Editing a nanobody against an Oenococcus oeni protein

The target is the bacterial type II secretion system protein E domain-containing protein from Oenococcus oeni.

Target sequence, possibly a single domain: MQNYFKSLLKEAVDSNSTDIYLLPDEEHYQIKFHDGSRPRSFRIISKLIATKLFSFLKFRAQMNITENRRPQMGSMDWSLDKQNLSLRISTVGDFKNQETMVIRFFMIVKSTISFG

Starting nanobody, numbered sequentially along the chain: QVQLVESGGGLVQPGGSLRLSCAASGFSLTSYPISVTGWFRQAPGQGLEAVAAISSKSGKTYYADSVKGRFTISRDNSKNTLYLQMNSLRAEDTAVYYCAAEDDDRDSGSYGYAYWGQGTLVTVSS

A model of the two together, with the target as the first chain:
Amino acid sequence: MQNYFKSLLKEAVDSNSTDIYLLPDEEHYQIKFHDGSRPRSFRIISKLIATKLFSFLKFRAQMNITENRRPQMGSMDWSLDKQNLSLRISTVGDFKNQETMVIRFFMIVKSTISFG
Amino acid sequence: QVQLVESGGGLVQPGGSLRLSCAASGFSLTSYPISVTGWFRQAPGQGLEAVAAISSKSGKTYYADSVKGRFTISRDNSKNTLYLQMNSLRAEDTAVYYCAAEDDDRDSGSYGYAYWGQGTLVTVSS
């Protein structure tokens, strides 16, 4: 699952996105890559893959893995190639108990002055 | 041995039509563990762009905004073949087109898809 999430973050960065939405869609999840207001790219994944991804991210972000309905937020850092990313993750269940996740990420810019 | 083979690419004038085929072997497009199949394209100097996808189970289809109303993804289950009907072609549709399949038992690979074809070139030019 680590390599799978790395590929999602890489697509988000390469498409100049700031947000990744994981949205339930019947037996699938739709992953949307947005710059905050407009779509940049998409993927369609099975519910099985989505379930594994939710559990992986909740664990890494120190969220309650078994809570699928109440709003939750978590955070984590992620190293992508030579870039450090700060991720804020939120989840909520809808009225059909189908969970949505939003990942917002920021580049962490290192100062070159501190390296002399 | 799993294989995807695209065909049907070529040179076509703007406003023209072209039909791409993707023959699958070594697995079924509609059976576990395959869950989604679709088309991607890559224009010169550009990244990969998702074009269209179809659910193995339900047959629900998904399209990029740039191709909605012009392109249609479909499949023939008896021939284990995926299609992309491209109508009202524009110069910006010029790209190498790839078919791909997601395998629920394999959660690695490029853009989350486990299997990829070699690609077929579509050129839209006067």

All structures and binding effects here are predicted by computation rather than measured.

1. Problem: The binder's CDR3 residue Tyr111 rests against target Glu11 and Arg43, with a backbone hydrogen bond to the latter. Is predicted binding better after editing Tyr111 to Asp? Solution: Better, yes, and this variant becomes the incumbent, the design that further edits build on. Asp111 only grazes target Asn3 and Ser7, and binder Glu102 leaves target Ile45, so the contacts do not explain the gain.

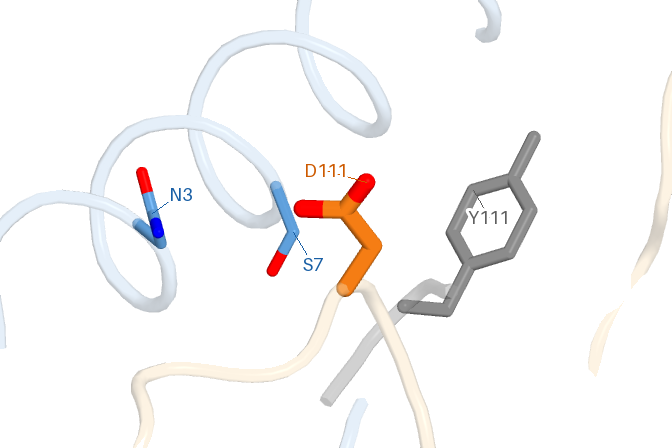
Tyr111 to Asp near target Asn3 and Ser7, with the old side chain gray (overlaid on the new pose), the new one orange and target residues blue. Throughout, dashed lines are the polar contacts of just the one model drawn; the discussion ignores those that don't recur across predictions.

2. Problem: In CDR2, Tyr62 hydrogen-bonds to target Asp25 and lies against Asp25, Phe42 and Ile44. In CDR3, Ser110 brushes target Asn3, Tyr4 and Ser7. Should Tyr62 to Ile with Ser110 to Val count as a gain-of-binding variant? Solution: No, predicted binding falls sharply. No reliable complex emerges, and this variant cannot separate the edits.

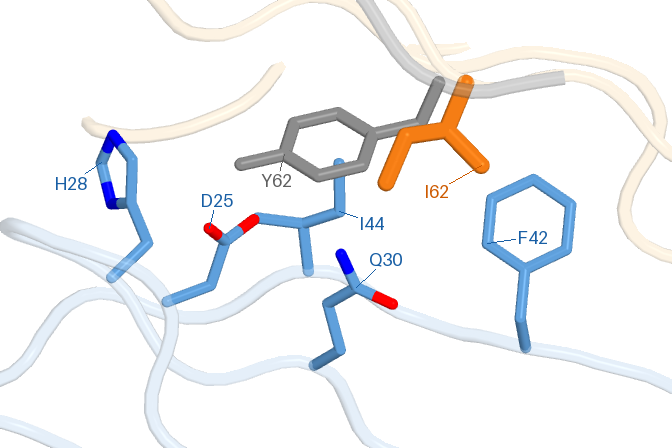
Tyr62 to Ile beside target Asp25, Phe42 and Ile44.

3. Problem: CDR1's Val36 touches target Ile44, as binder Tyr62 does. Should Val36 to Leu with Tyr62 to Ile bind worse than the incumbent? Solution: Yes, far worse in the prediction, with no dependable pose. Suspicion falls on the edit shared with variant 2.

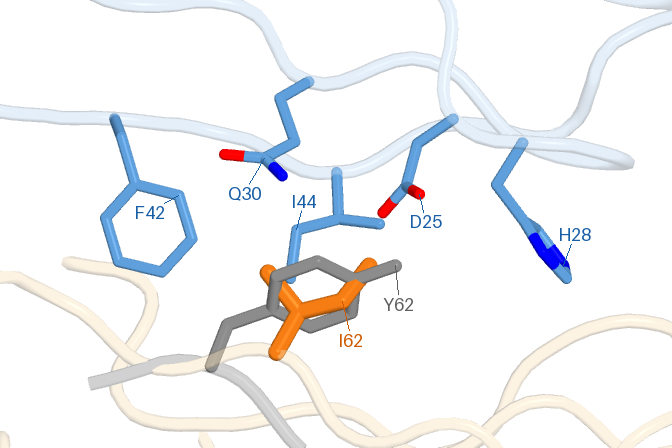
Tyr62 to Ile among target Asp25, His28, Gln30, Phe42 and Ile44.

4. Problem: Binder Val36 contacts target Ile44, and CDR3's Glu102 contacts target Ile49. Does Val36 to Phe with Glu102 to Tyr tend to improve or spoil binding? Solution: It is predicted to spoil it badly. The added rings may crowd the interface, but there is no trustworthy structure to check.

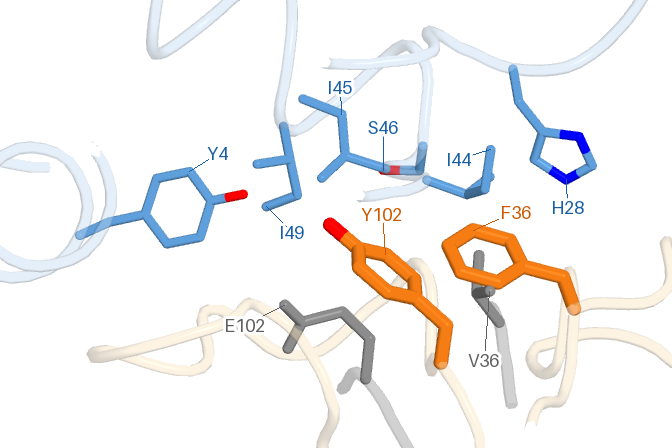
Val36 to Phe and Glu102 to Tyr near target His28, Ile44 and Ile49.

5. Problem: Is predicted binding better after Tyr62 to Ile alone, replacing the ring that meets target Asp25, Phe42 and Ile44? Solution: No, it is far worse, without a credible pose. This edit could therefore account for variants 2 and 3. This incumbent probably depends on the tyrosine's hydroxyl or broad ring, and isoleucine has neither.

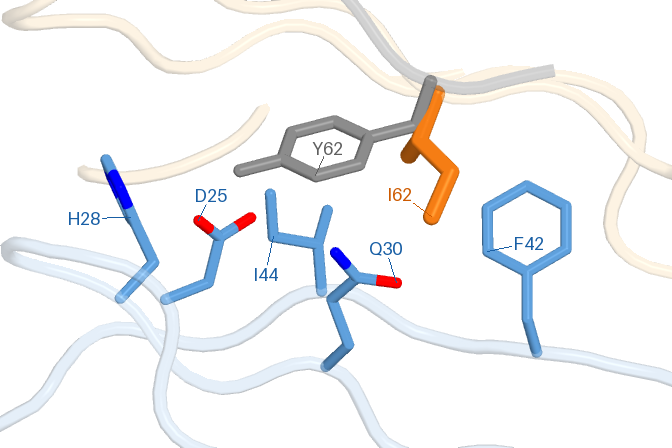
Tyr62 to Ile facing target Asp25, Phe42 and Ile44.

6. Problem: CDR2's Ala53 skims target Phe42 and Ile44, while CDR3's Asp104 hydrogen-bonds to target Ser46. Does Ala53 to Trp with Asp104 to Asn gain binding? Solution: No, the computed loss is large, and no clear pose results. Tryptophan may be too bulky here, though neither edit is isolated.

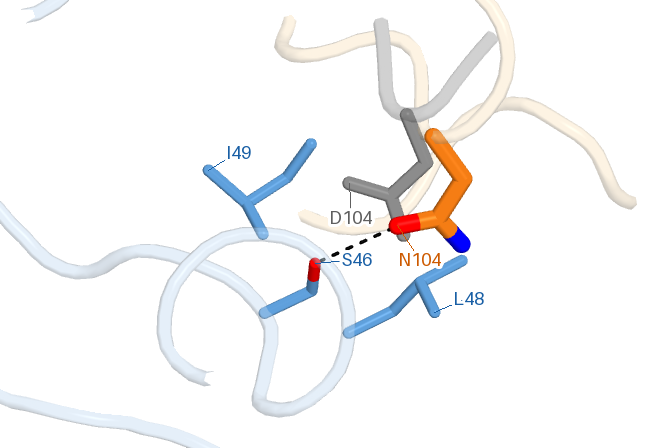
Asp104 to Asn near target Ser46, Leu48 and Ile49.

7. Problem: Within CDR3, Asp104 hydrogen-bonds to target Ser46, Ser110 brushes the target's first helix, and the Gly112 backbone hydrogen-bonds to target Ser7. Should Asp104 to Pro, Ser110 to Val and Gly112 to Pro together weaken binding? Solution: No, this variant is expected to bind better, and it becomes the incumbent. Pro104 nestles against target Leu48 and Ile49, and Pro112 against target Tyr4 and Ile49, while Val110 finds no lasting partner. The pose shifts: framework Phe40 reaches target Arg43, and the backbone of binder Leu48 hydrogen-bonds to target Arg40. Binder Val36 trades target Ile44 for His28, and binder Tyr62 loses its hydrogen bond to target Asp25. The prolines plausibly stiffen the loop and cover a hydrophobic patch, but credit belongs to the edits jointly.

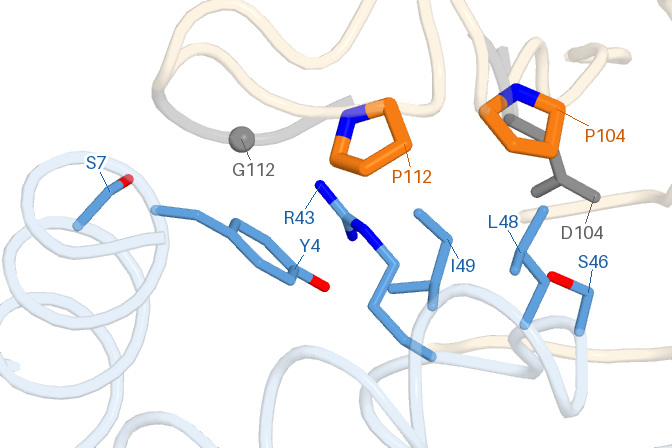
Asp104 to Pro and Gly112 to Pro near target Tyr4, Leu48 and Ile49.

8. Problem: CDR2's Lys60 now forms a salt bridge with target Glu26 and touches Glu27. Binder Pro104 covers target Leu48 and Ile49, and binder Asp111 has a salt bridge to target Arg43. Do Lys60 to Arg, Pro104 to Asp and Asp111 to Phe together improve or spoil binding? Solution: They severely spoil modelled binding, leaving the pose uncertain. Losing the proline's packing and the bridge to Arg43 may both contribute.

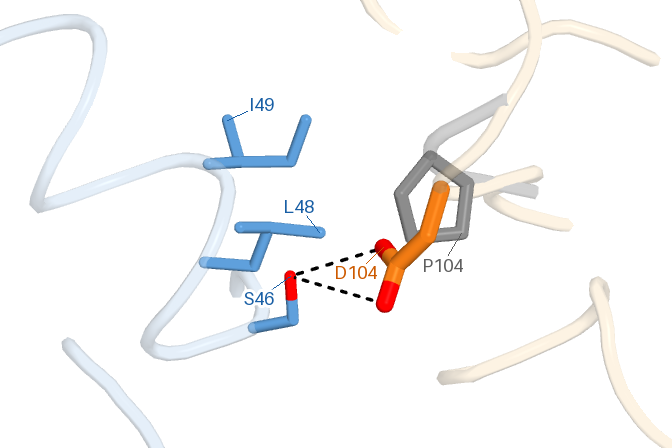
Pro104 to Asp beside target Ser46, Leu48 and Ile49.

9. Problem: Binder Val36 sits against target His28 and Ser46, and binder Asp111 pairs with target Arg43. Is binding better after Val36 to Phe and Asp111 to Leu? Solution: No, it is predicted to be much worse. Without a reliable complex, crowding and the lost charge remain only likely causes.

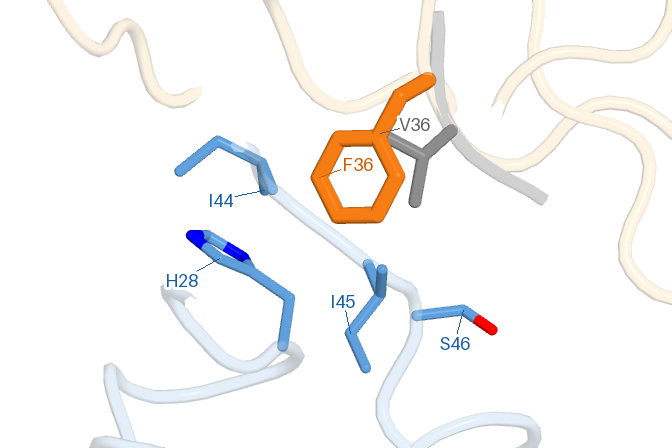
Val36 to Phe near target His28, Ile44, Ile45 and Ser46.

10. Problem: CDR3's Asp107 makes no consistent contact with the target. Should Asp107 to Glu be considered a gain-of-binding variant? Solution: No, predicted binding is about the same, and the incumbent stays. Glu107 also lacks a partner, so lengthening the side chain while keeping its charge presumably changes little.

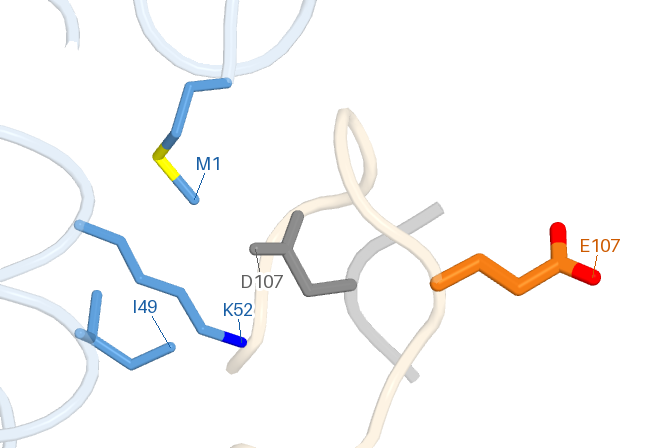
Asp107 to Glu with target Met1, Ile49 and Lys52.

11. Problem: Binder Val36 meets target His28 and Ser46, CDR3's Gly109 grazes target Asn3 and Tyr4, and binder Asp111 bridges to target Arg43. Should a variant with Val36 to Tyr, Gly109 to Leu and Asp111 to Val bind worse? Solution: Yes, far worse by computation, with no convincing pose. Like variant 9, it adds a ring at 36 and removes the charge at 111, either of which could be costly.

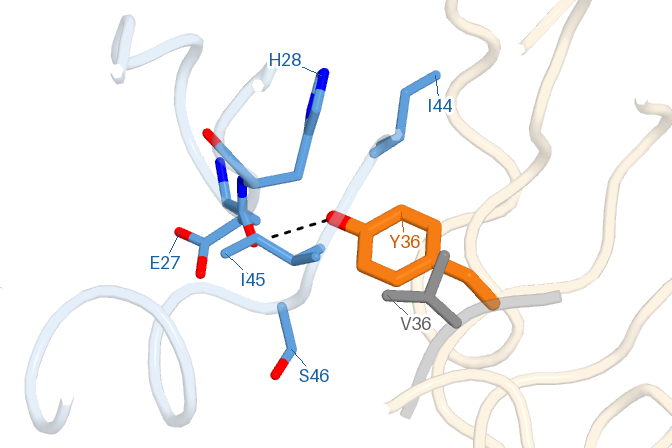
Val36 to Tyr near target Glu27, His28 and Ser46.

12. Problem: Binder Val36 touches target His28 and Ser46. Binder Tyr62 now lies against target Asp25, Gln30 and Ile44, hydrogen-bonding to Gln30. Does Val36 to Leu with Tyr62 to Ile improve or spoil binding? Solution: It greatly improves predicted binding, giving a new incumbent. Leu36 keeps valine's partners and adds target Ile44 and Ile45. Ile62 gives up the hydrogen bond but retains the packing and adds target His28, to which binder Ser55 gains a hydrogen bond. These same edits fare badly in variant 3, so the pose shift in variant 7 probably lets the aliphatic pair fit.

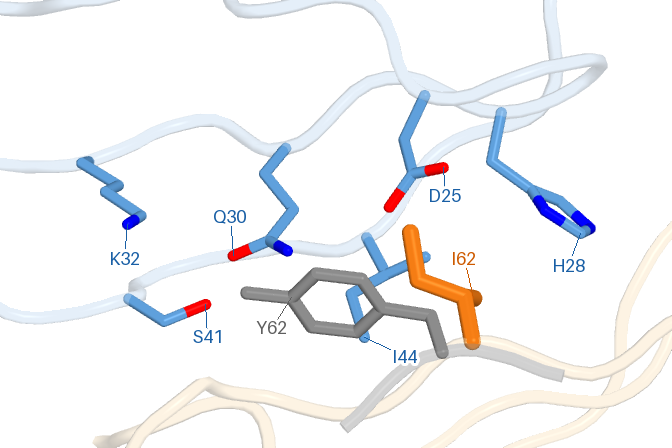
Tyr62 to Ile among target Asp25, His28, Gln30 and Ile44.

13. Problem: Binder Asp111 still forms its salt bridge with target Arg43. Is predicted binding better after Asp111 to Ile? Solution: No, it is far worse. Ile111 touches Arg43 but cannot complement its charge. The framework also slips: binder Leu48 loses its hydrogen bond to target Arg40, and binder Ala50 switches its backbone pairing from target Ser41 to Phe42. This single edit suggests that the salt bridge holds the interface in register.

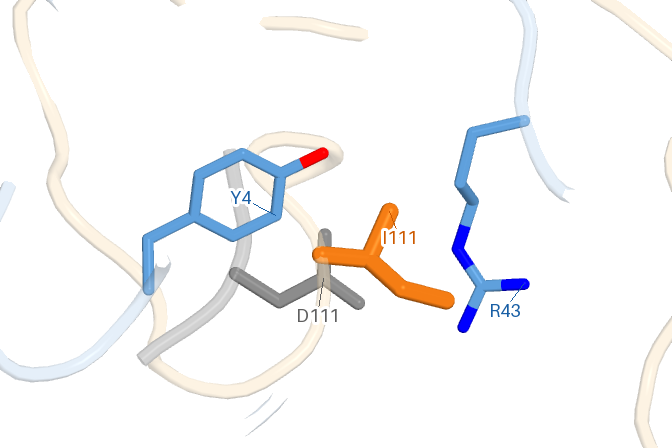
Asp111 to Ile beside target Tyr4 and Arg43.

14. Problem: Binder Ile62 contacts target Asp25, His28, Gln30 and Ile44. In CDR3, Asp111 pairs with target Arg43, and Pro112 covers target Tyr4 and Ile49. Do Ile62 to Tyr, Asp111 to Leu and Pro112 to Tyr make a gain-of-binding variant? Solution: No, modelled binding drops steeply. Tyr62 hydrogen-bonds to target His28 and Tyr112 keeps proline's partners, but Leu111 has no stable contact. The pose moves, gaining packing on target Phe42 and a salt bridge to Asp25 while losing framework contacts with target Arg40, Ser41 and Arg43. The echo of variant 13 implicates the missing charge, without clearing the other edits.

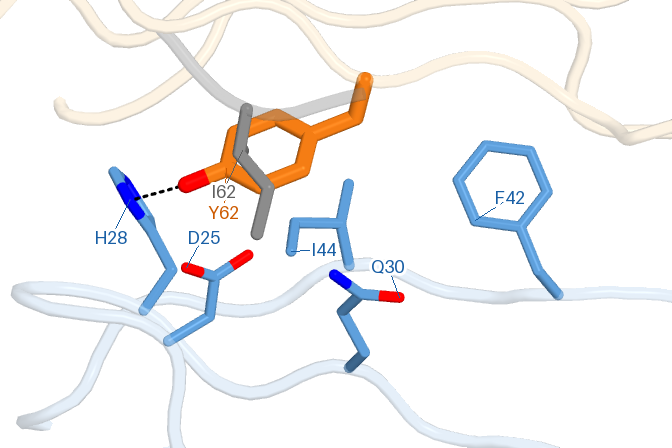
Ile62 to Tyr near target Asp25, His28, Gln30 and Phe42.

15. Problem: Binder Leu36 spans target His28 and Ile44 through Ser46, binder Ile62 meets target Asp25, His28, Gln30 and Ile44, and binder Val110 skims the target's first helix. Should reverting Leu36 to Val, Ile62 to Tyr and Val110 to Ser weaken binding? Solution: Yes, it is expected to be worse than the incumbent's. Val36 retains only target His28, Tyr62 only target Asp25 and Ile44, and Ser110 grazes target Tyr4. Binder Lys60 also stops packing against target Glu27. Sparser packing is the likely cost.

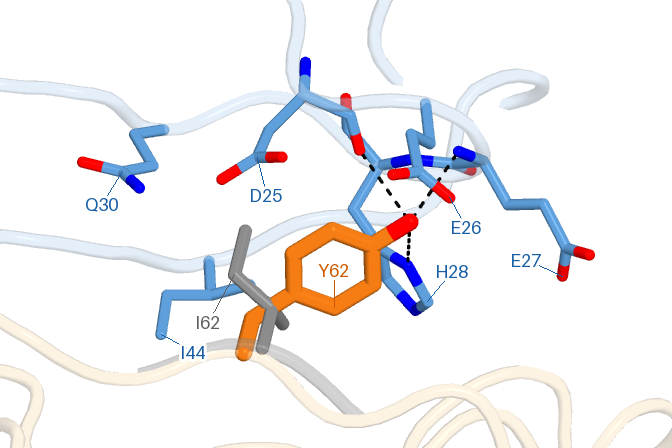
Ile62 to Tyr with target Asp25, Glu27, His28 and Ile44.

16. Problem: Binder Leu36 rests on target His28, Ile44, Ile45 and Ser46. Does Leu36 to Phe tend to improve or spoil binding? Solution: It spoils predicted binding heavily. Phe36 reaches target Glu27 but loses Ile44. Although binder Glu102 gains target Ile45, binder Ser55 loses its hydrogen bond to target His28, and binder Ile62 leaves target Asp25 and Gln30. The rigid ring seems to pry CDR2 away.

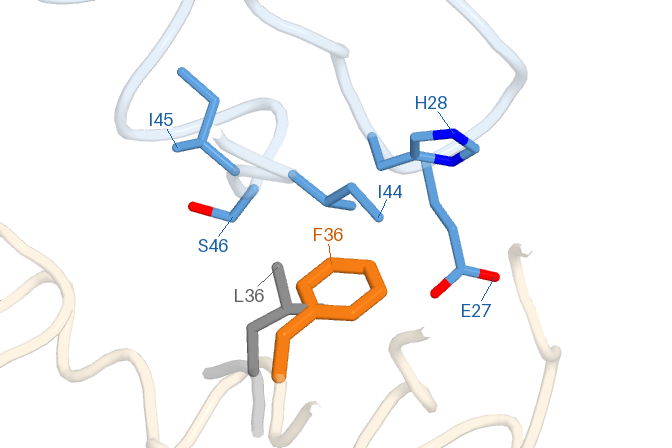
Leu36 to Phe among target Glu27, His28, Ile44, Ile45 and Ser46.

The best design is variant 12, predicted to bind far better than the start. It carries Val36 to Leu, Tyr62 to Ile, Asp104 to Pro, Ser110 to Val, Tyr111 to Asp and Gly112 to Pro.

Final sequence: QVQLVESGGGLVQPGGSLRLSCAASGFSLTSYPISLTGWFRQAPGQGLEAVAAISSKSGKTIYADSVKGRFTISRDNSKNTLYLQMNSLRAEDTAVYYCAAEDPDRDSGVDPYAYWGQGTLVTVSS

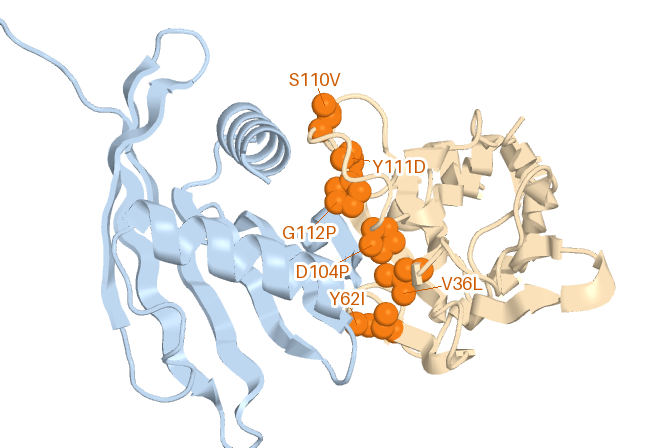
The final complex, with the target pale blue, the binder pale orange and side chains that differ from the start as orange spheres.

What does this target want from a binder? The predictions favor aspartate at binder position 111, facing target Arg43, which binder Phe40, Tyr113 and Trp116 also flank. They favor aliphatic side chains, Leu36 with Ile62, over target His28 and Ile44, and prolines at 104 and 112 against target Tyr4, Leu48 and Ile49, although both gains come from grouped edits. Around these, binder Ser55, Ser58 and Lys60 offer polar partners to target Glu27, binder Glu102 hydrogen-bonds to target Ser46, and the framework backbone engages target Arg40 and Ser41.

In this pose, the predictions argue against aromatic rings at binder position 36 and hydrophobic replacements for Asp111. Position 62 depends on context: tyrosine is favored in the earlier pose, and isoleucine, alongside Leu36, only after CDR3 changes and the binder shifts.